The site considered here, on an antitoxin of the RelE/RelB toxin-antitoxin family from Thermoactinomycetaceae, posed a problem of mixed chemistry. Its strands and helices placed aromatic and aliphatic side chains close to acidic ones, so a binder had to cover nonpolar surface without stranding charged groups away from water. The structures were modelled, and every verdict on binding is a prediction drawn from them rather than a measurement.

The target sequence was: MLMQPALSTDVRKNWSEFFDMVVRGKPQAVQRNRDLAMFIALPHMREILKRYRFTLEIIQEDDGSFTGELQEVDLMWNTDSIDQLKKILAQDLMEYARNYMEEFNLHFHSPNRRDHFPYVLHVLIHDNLVDIVKLIDGDLERT

The starting binder, a nanobody, was: QVQLQESGGGLVQPGGSLRLSCAASGTTISYRLLGWYRQAPGKERELVASISGYDYTHYAESVEGRFTISRDNVKNTLYLQMNSLKPEDTAMYYCRDYHSNSWGQGTQVTVSS

Modelled complex:
Amino acid sequence: MLMQPALSTDVRKNWSEFFDMVVRGKPQAVQRNRDLAMFIALPHMREILKRYRFTLEIIQEDDGSFTGELQEVDLMWNTDSIDQLKKILAQDLMEYARNYMEEFNLHFHSPNRRDHFPYVLHVLIHDNLVDIVKLIDGDLERT
Amino acid sequence: QVQLQESGGGLVQPGGSLRLSCAASGTTISYRLLGWYRQAPGKERELVASISGYDYTHYAESVEGRFTISRDNVKNTLYLQMNSLKPEDTAMYYCRDYHSNSWGQGTQVTVSS
């Protein structure tokens, strides 16, 4: 590994100093036997995750309603009121992301849902619905 | 490869109840937008109810308060509980998976007066 890991025994002995180095300094690798893990401060994780955004596609149904899809995570909603579409999809996305982490082994090891993980993680590092809506790109009425 | 099979239709008296089932194969229904539609003879197919990946529901005005859409992810099955049935609920009922745009073959509901 090109990054020099700290030994897990040294991290335990000096936990407060190690945590401060992660938060105020840089990402750190930790080694225990042959296992490796990384500690990354939240601002640095935001830089890694910032490109994981959602693309909204809208289809008008034969009955005049609208179906929206977040393509990256395959989430959909159908509504008569196009104005509420992003908000409801963001609510579904928050619940999906929470469920993904609650049942992580189920989702991450599914062939169709492994690639959702960075999107899920990007959602979960935000605080509220308003922030999640800002991750959704797309025109409501454009062709 | 997605296949949907409705069941649970039949003949019922006004005020009665039925529960429709839609068994899915070729995909899991978890986190999918699903719907029930109906078509009466000589009429266009209309949306009856839909359910989002996280159980936000929508109902047609004519059935709200009487019908309940739900799903069982373990059985991979969508349901429509229909209570207080009326003659105007007589139709062929179809389930839909919006993600694959797949439809079932339908199950007949007849409410005789």

Residues are numbered sequentially along each chain, not by an antibody scheme. Initially, the binder's CDR1 reached the target's Met76 to Asn78 and the helical Tyr96, Asn99 and His107. CDR2 lay over Trp77 and the helix around Asp92, while CDR3 met Glu61 and the strand from Asp74. Each round edited the best design so far, called the template.

## Round 1: position 56

Changing tyrosine 56 to histidine in CDR2 was predicted to tighten binding. The tyrosine had rested against the target's Trp77, Gln91 and Asp92. Histidine kept the Trp77 contact, reached Ile88 and formed hydrogen bonds to Gln91 and Asp92, although the binder's Tyr31 stopped packing against Asn99. A compact ring with polar nitrogens apparently suited this border between nonpolar and polar surface. The variant became the template.

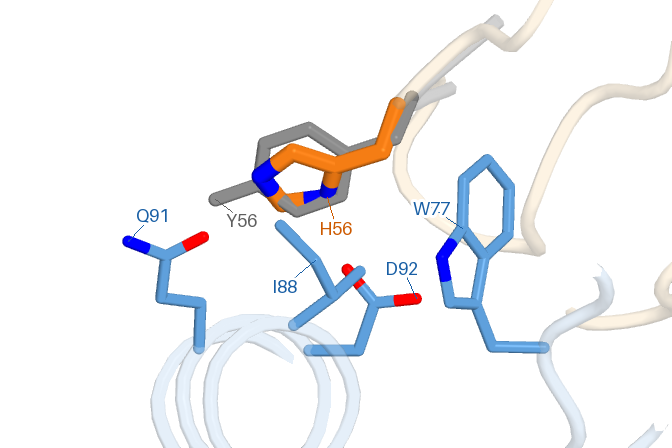
Tyrosine 56 to histidine beside the target's Trp77, Ile88, Gln91 and Asp92, with the old side chain gray, the new one orange and target residues blue. Each close-up shows one of several predicted models, with close polar atoms joined by dashes; the description keeps to bonds found in a majority of the models.

## Round 2: positions 33 and 56

Predicted affinity after changing leucine 33 to alanine and histidine 56 to asparagine stood far below the template's. The complex could not be modelled reliably. Alanine probably left a gap where CDR1's Leu33 had covered the target's Met76, Trp77 and Asn78, and asparagine lacked the histidine ring, but the effects could not be separated.

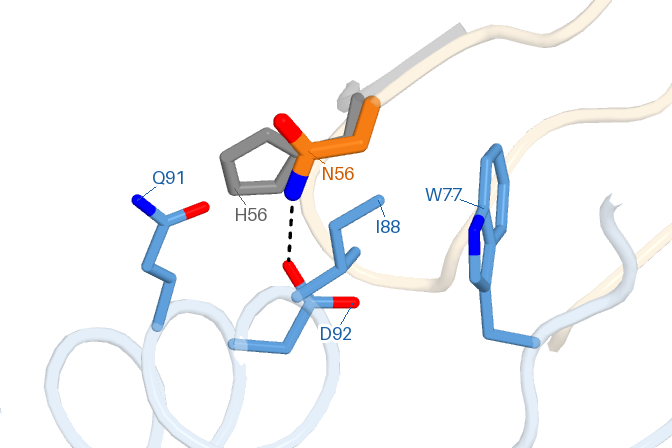
Histidine 56 to asparagine near the target's Trp77, Ile88, Gln91 and Asp92.

## Round 3: position 58

With histidine 58 changed to arginine, the design likely ranked above the template as a binder. This CDR2 histidine had touched the target's Trp77 and hydrogen-bonded to Asp80. Arginine extended along Trp77, Asn78 and Thr79, hydrogen-bonded to Asn78, including its backbone, and formed a salt bridge with Asp80. Its long stem and charged guanidinium group seemed well matched to a strand ending in an acidic loop. The edit was carried forward.

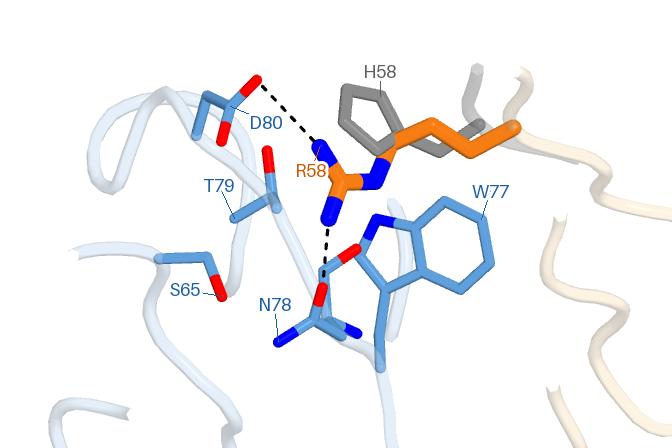
Histidine 58 to arginine alongside the target's Trp77, Asn78, Thr79 and Asp80.

## Round 4: position 30

When serine 30 was changed to histidine, computed binding was essentially unaffected. The CDR1 serine had no persistent partner, and histidine only grazed the target's Arg113, presumably too lightly to matter. The template kept its serine.

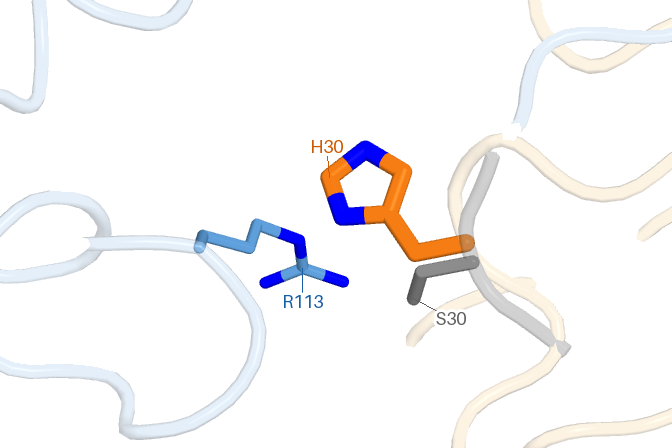
Serine 30 to histidine near the target's Arg113.

## Round 5: position 33

Changing leucine 33 to isoleucine gave a binder expected to hold the target far more loosely. No dependable binding geometry emerged. Isoleucine is similar in size and hydrophobicity but branches nearer the backbone, which suggested that the fit against the target's Met76, Trp77 and Asn78 depended on leucine's particular shape.

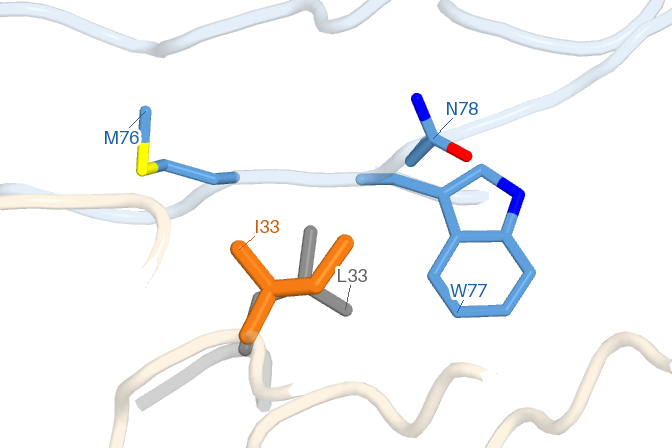
Leucine 33 to isoleucine opposite the target's Met76, Trp77 and Asn78.

## Round 6: position 58

After the edit of arginine 58 to threonine, modelled affinity fell below that of the template. Threonine touched only the target's Trp77, giving up the hydrogen bonds to Asn78 and the salt bridge with Asp80, and the binder's His56 lost its bond to Gln91. A short, neutral side chain evidently could not replace arginine's reach and charge.

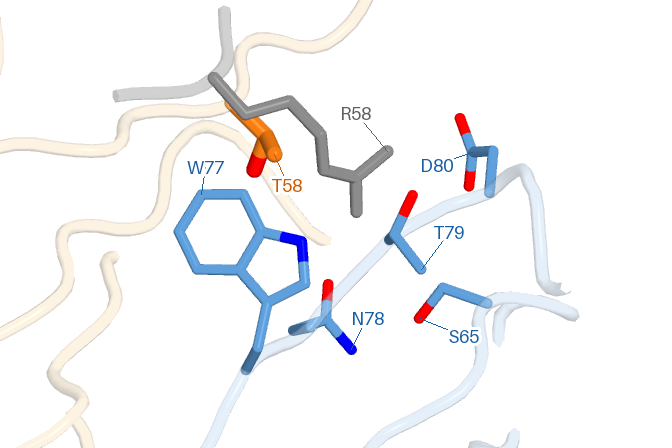
Arginine 58 to threonine beside the target's Trp77, Asn78, Thr79 and Asp80.

## Round 7: position 52

With serine 52 changed to threonine, the binder was predicted to rank far below the template. This CDR2 position still met the target's Trp77 but no longer hydrogen-bonded to Asp92. Nearby, the binder's His56 lost its Ile88 contact and Gln91 bond, and Arg58 came away from Trp77. The added methyl group may have crowded a tight space and displaced the loop.

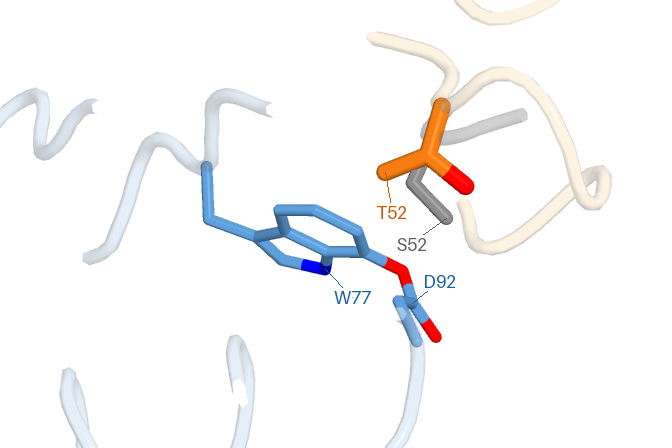
Serine 52 to threonine with the target's Trp77 and Asp92.

## Round 8: positions 33 and 54

Under the combined edits of leucine 33 to valine and tyrosine 54 to arginine, predicted binding was much worse. The model offered no trustworthy placement. CDR2's Tyr54 had lain against the target's helical Asp92, Glu95 and Tyr96, where arginine might seem a natural partner for the acids. Valine, however, shares isoleucine's early branching and might alone have caused the loss, so arginine's effect remained unknown.

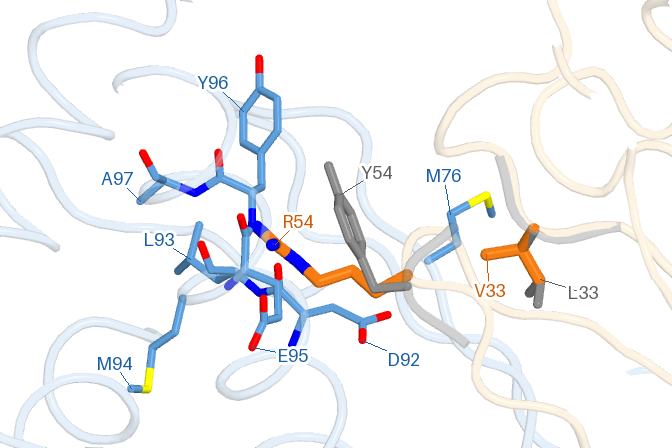
Tyrosine 54 to arginine and leucine 33 to valine, superimposed on the template's pose near the target's Met76, Asp92, Glu95 and Tyr96.

## Round 9: positions 56 and 58

Changing histidine 56 to tyrosine and arginine 58 to lysine was predicted to loosen binding greatly. Tyrosine bonded to the target's Gln91 but merely rested against Asp92. Lysine retained the Asp80 salt bridge and an Asn78 hydrogen bond, yet lost the backbone bond and the packing along Asn78 and Thr79. Tyrosine had already trailed histidine in round 1, so lysine's share was uncertain.

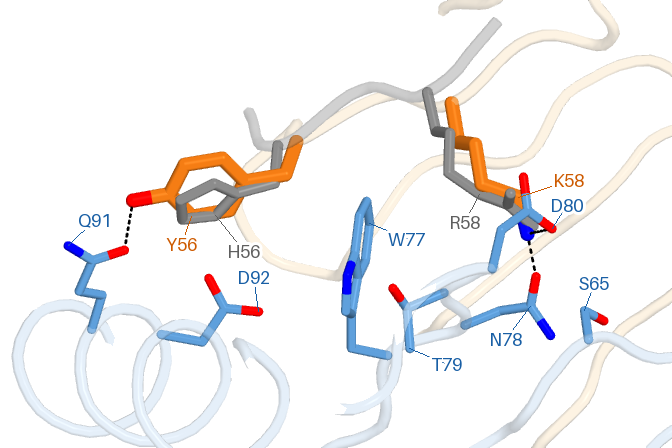
Arginine 58 to lysine and histidine 56 to tyrosine near the target's Trp77, Asn78, Asp80, Gln91 and Asp92.

## Round 10: position 56

Expected affinity after changing histidine 56 to leucine was lower than the template's. Leucine kept only the contact with the target's Trp77, and the binder's Arg58 stopped packing against Asn78. Having no polar atoms in its side chain, leucine could not bond to Gln91 or Asp92, which probably explained the decline.

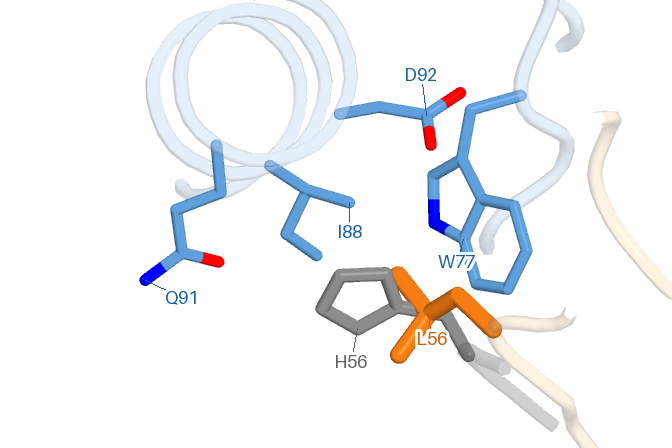
Histidine 56 to leucine among the target's Trp77, Ile88, Gln91 and Asp92.

## Round 11: position 56

With histidine 56 changed to valine, the design likely ranked far below the template. Valine likewise touched only the target's Trp77, and the binder's Ser52 also lost its hydrogen bond to Asp92. Leaving that carboxylate without either partner may explain why valine fared worse than leucine.

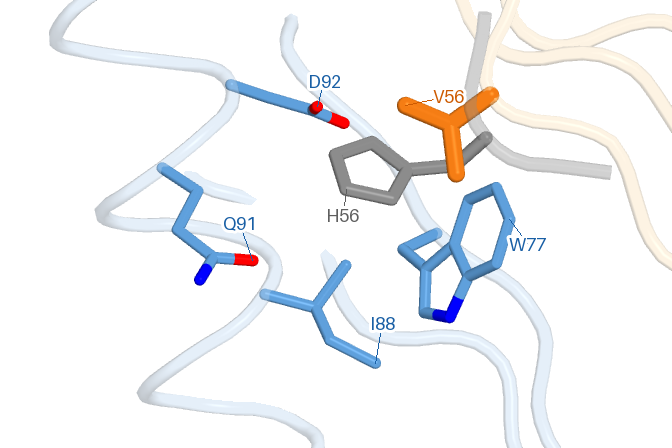
Histidine 56 to valine facing the target's Trp77, Ile88, Gln91 and Asp92.

## Round 12: positions 31 and 96

When tyrosine 31 was changed to threonine and arginine 96 to histidine, computed binding was far poorer. The binder could not be placed with confidence. CDR1's Tyr31 had hydrogen-bonded to the target's His107, and CDR3's Arg96 had formed a salt bridge with Glu61. Both replacements were shorter and histidine is usually uncharged, so either interaction could have failed.

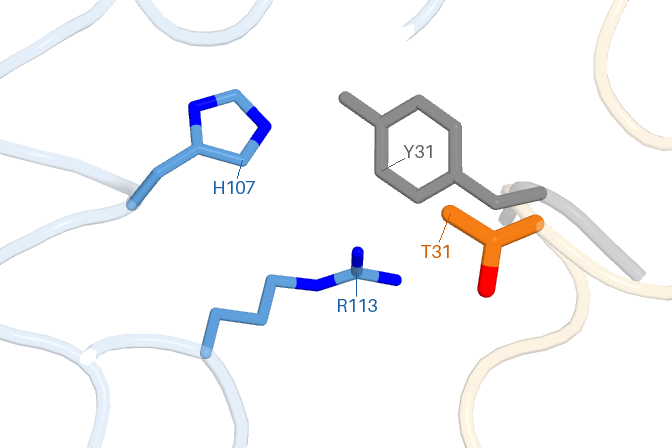
Tyrosine 31 to threonine, superimposed on the template's pose near the target's His107 and Arg113.

## Round 13: position 96

Changing arginine 96 to lysine produced a binder predicted to bind more loosely. The salt bridge with the target's Glu61 survived, so the contacts did not explain the loss. Arginine's planar guanidinium group may simply have engaged the carboxylate better.

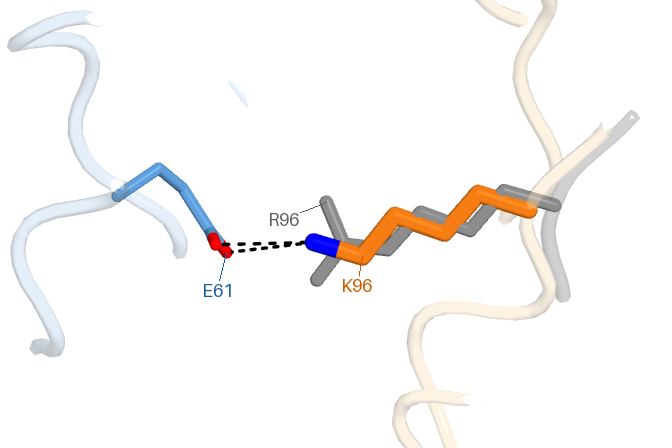
Arginine 96 to lysine opposite the target's Glu61.

## Round 14: positions 33 and 56

Modelled affinity after changing leucine 33 to aspartate and histidine 56 to lysine lay far beneath the template's. No credible complex was obtained. Aspartate would have brought a charge against the target's nonpolar Met76 and Trp77, while lysine offered Asp92 an opposite charge but gave up the ring beside Trp77 and Ile88. Neither edit could be judged alone.

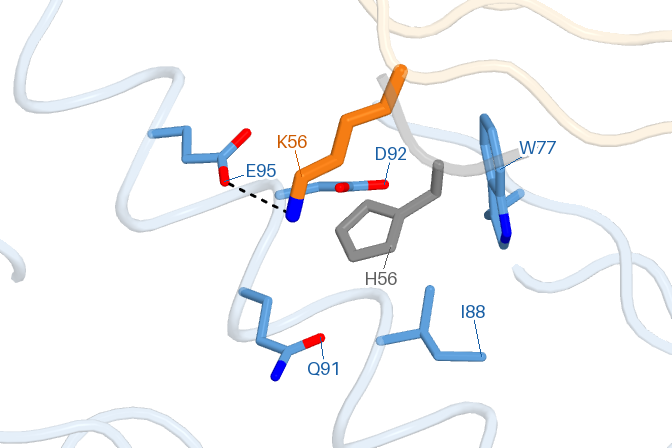
Histidine 56 to lysine near the target's Trp77, Gln91, Asp92 and Glu95.

## Round 15: positions 31 and 96

With tyrosine 31 changed to threonine and arginine 96 to methionine, the binder was expected to rank far below the template. Its placement was again unresolved. Methionine could not form a salt bridge with the target's Glu61, and threonine probably fell short of His107. Although shared with round 12, the threonine was never tested separately.

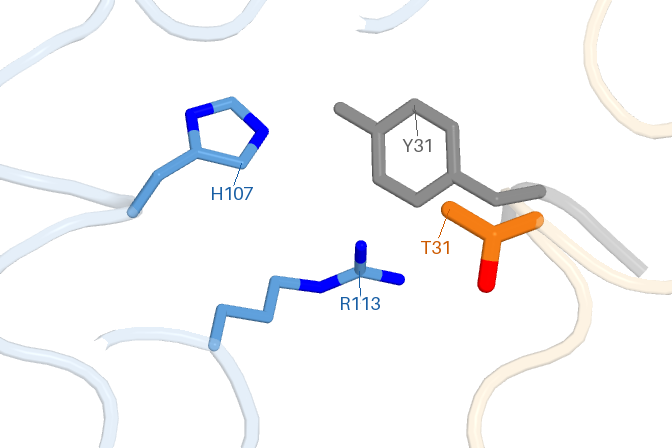
Tyrosine 31 to threonine, overlaid on the template's pose beside the target's His107 and Arg113.

## Round 16: positions 30 and 53

Under the edits of serine 30 to lysine and glycine 53 to alanine, predicted binding was much better. Neither original residue had made a lasting contact. Lysine formed a salt bridge with the target's loop residue Glu103, which histidine had not engaged in round 4. Alanine brushed Leu75 and Asp92 and may have stiffened CDR2. Their contributions could not be apportioned, and both entered the template.

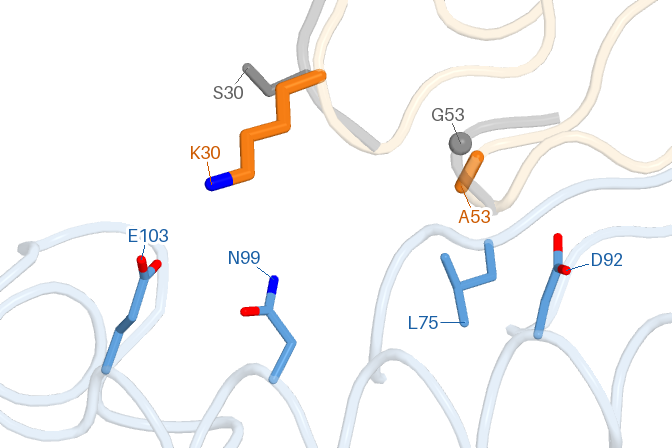
Glycine 53 to alanine and serine 30 to lysine with the target's Leu75, Asp92, Asn99 and Glu103.

## Round 17: positions 54 and 58

Changing tyrosine 54 to histidine and arginine 58 to leucine was predicted to weaken binding severely. The binder adopted a different pose. Position 54 left the target's Asp92, Glu95 and Tyr96 for Glu69, Asp74 and Met76, while position 58 left Trp77 through Asp80 for Leu106, His107 and Arg113. Losing arginine's polar anchorage could have contributed, but neither edit was isolated.

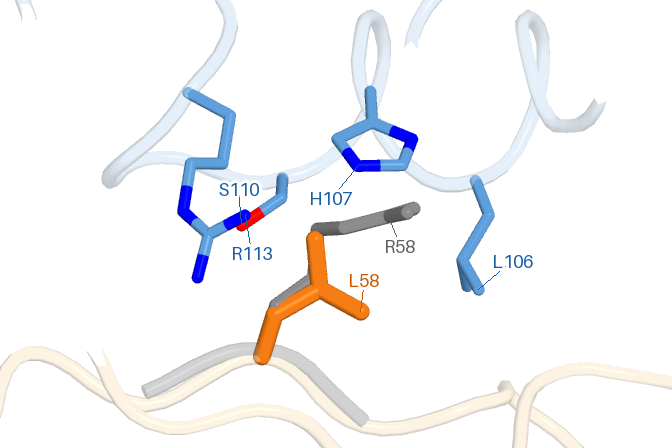
Arginine 58 to leucine, with both binders superimposed near the target's Leu106, His107, Ser110 and Arg113.

## What the predictions favored

The best design came from round 16 and carried Lys30, Ala53, His56 and Arg58. Its interface was modelled with confidence, and it was predicted to bind far better than the starting nanobody.

Its sequence was: QVQLQESGGGLVQPGGSLRLSCAASGTTIKYRLLGWYRQAPGKERELVASISAYDHTRYAESVEGRFTISRDNVKNTLYLQMNSLKPEDTAMYYCRDYHSNSWGQGTQVTVSS

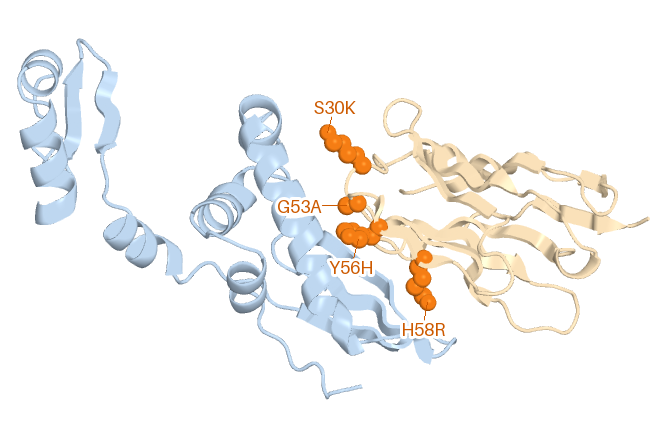
The final complex, with the target pale blue, the binder pale orange and side chains differing from the start as orange spheres.

The predictions favored a close fit around the target's Trp77, bordered by polar partners. On the binder, this meant leucine at 33, a small serine at 52 bonding to Asp92, and histidine at 56 combining ring packing with hydrogen bonds to Gln91 and Asp92. Arginines at 58 and 96 served the target's Asp80 and Glu61, and lysine at 30, supported only together with alanine at 53, reached Glu103. The binder's Tyr31 and Tyr54 lay against the helices but were never edited alone, while its Tyr98 and His99 met the strand untested.

The models disfavored early branching at 33 or 52, aliphatic side chains at 56 and a short, neutral residue at 58. Even conservative exchanges, such as isoleucine at 33 or lysine at 96, lowered predicted affinity, suggesting that this target required the appropriate shape as well as the appropriate charge or hydrophobicity.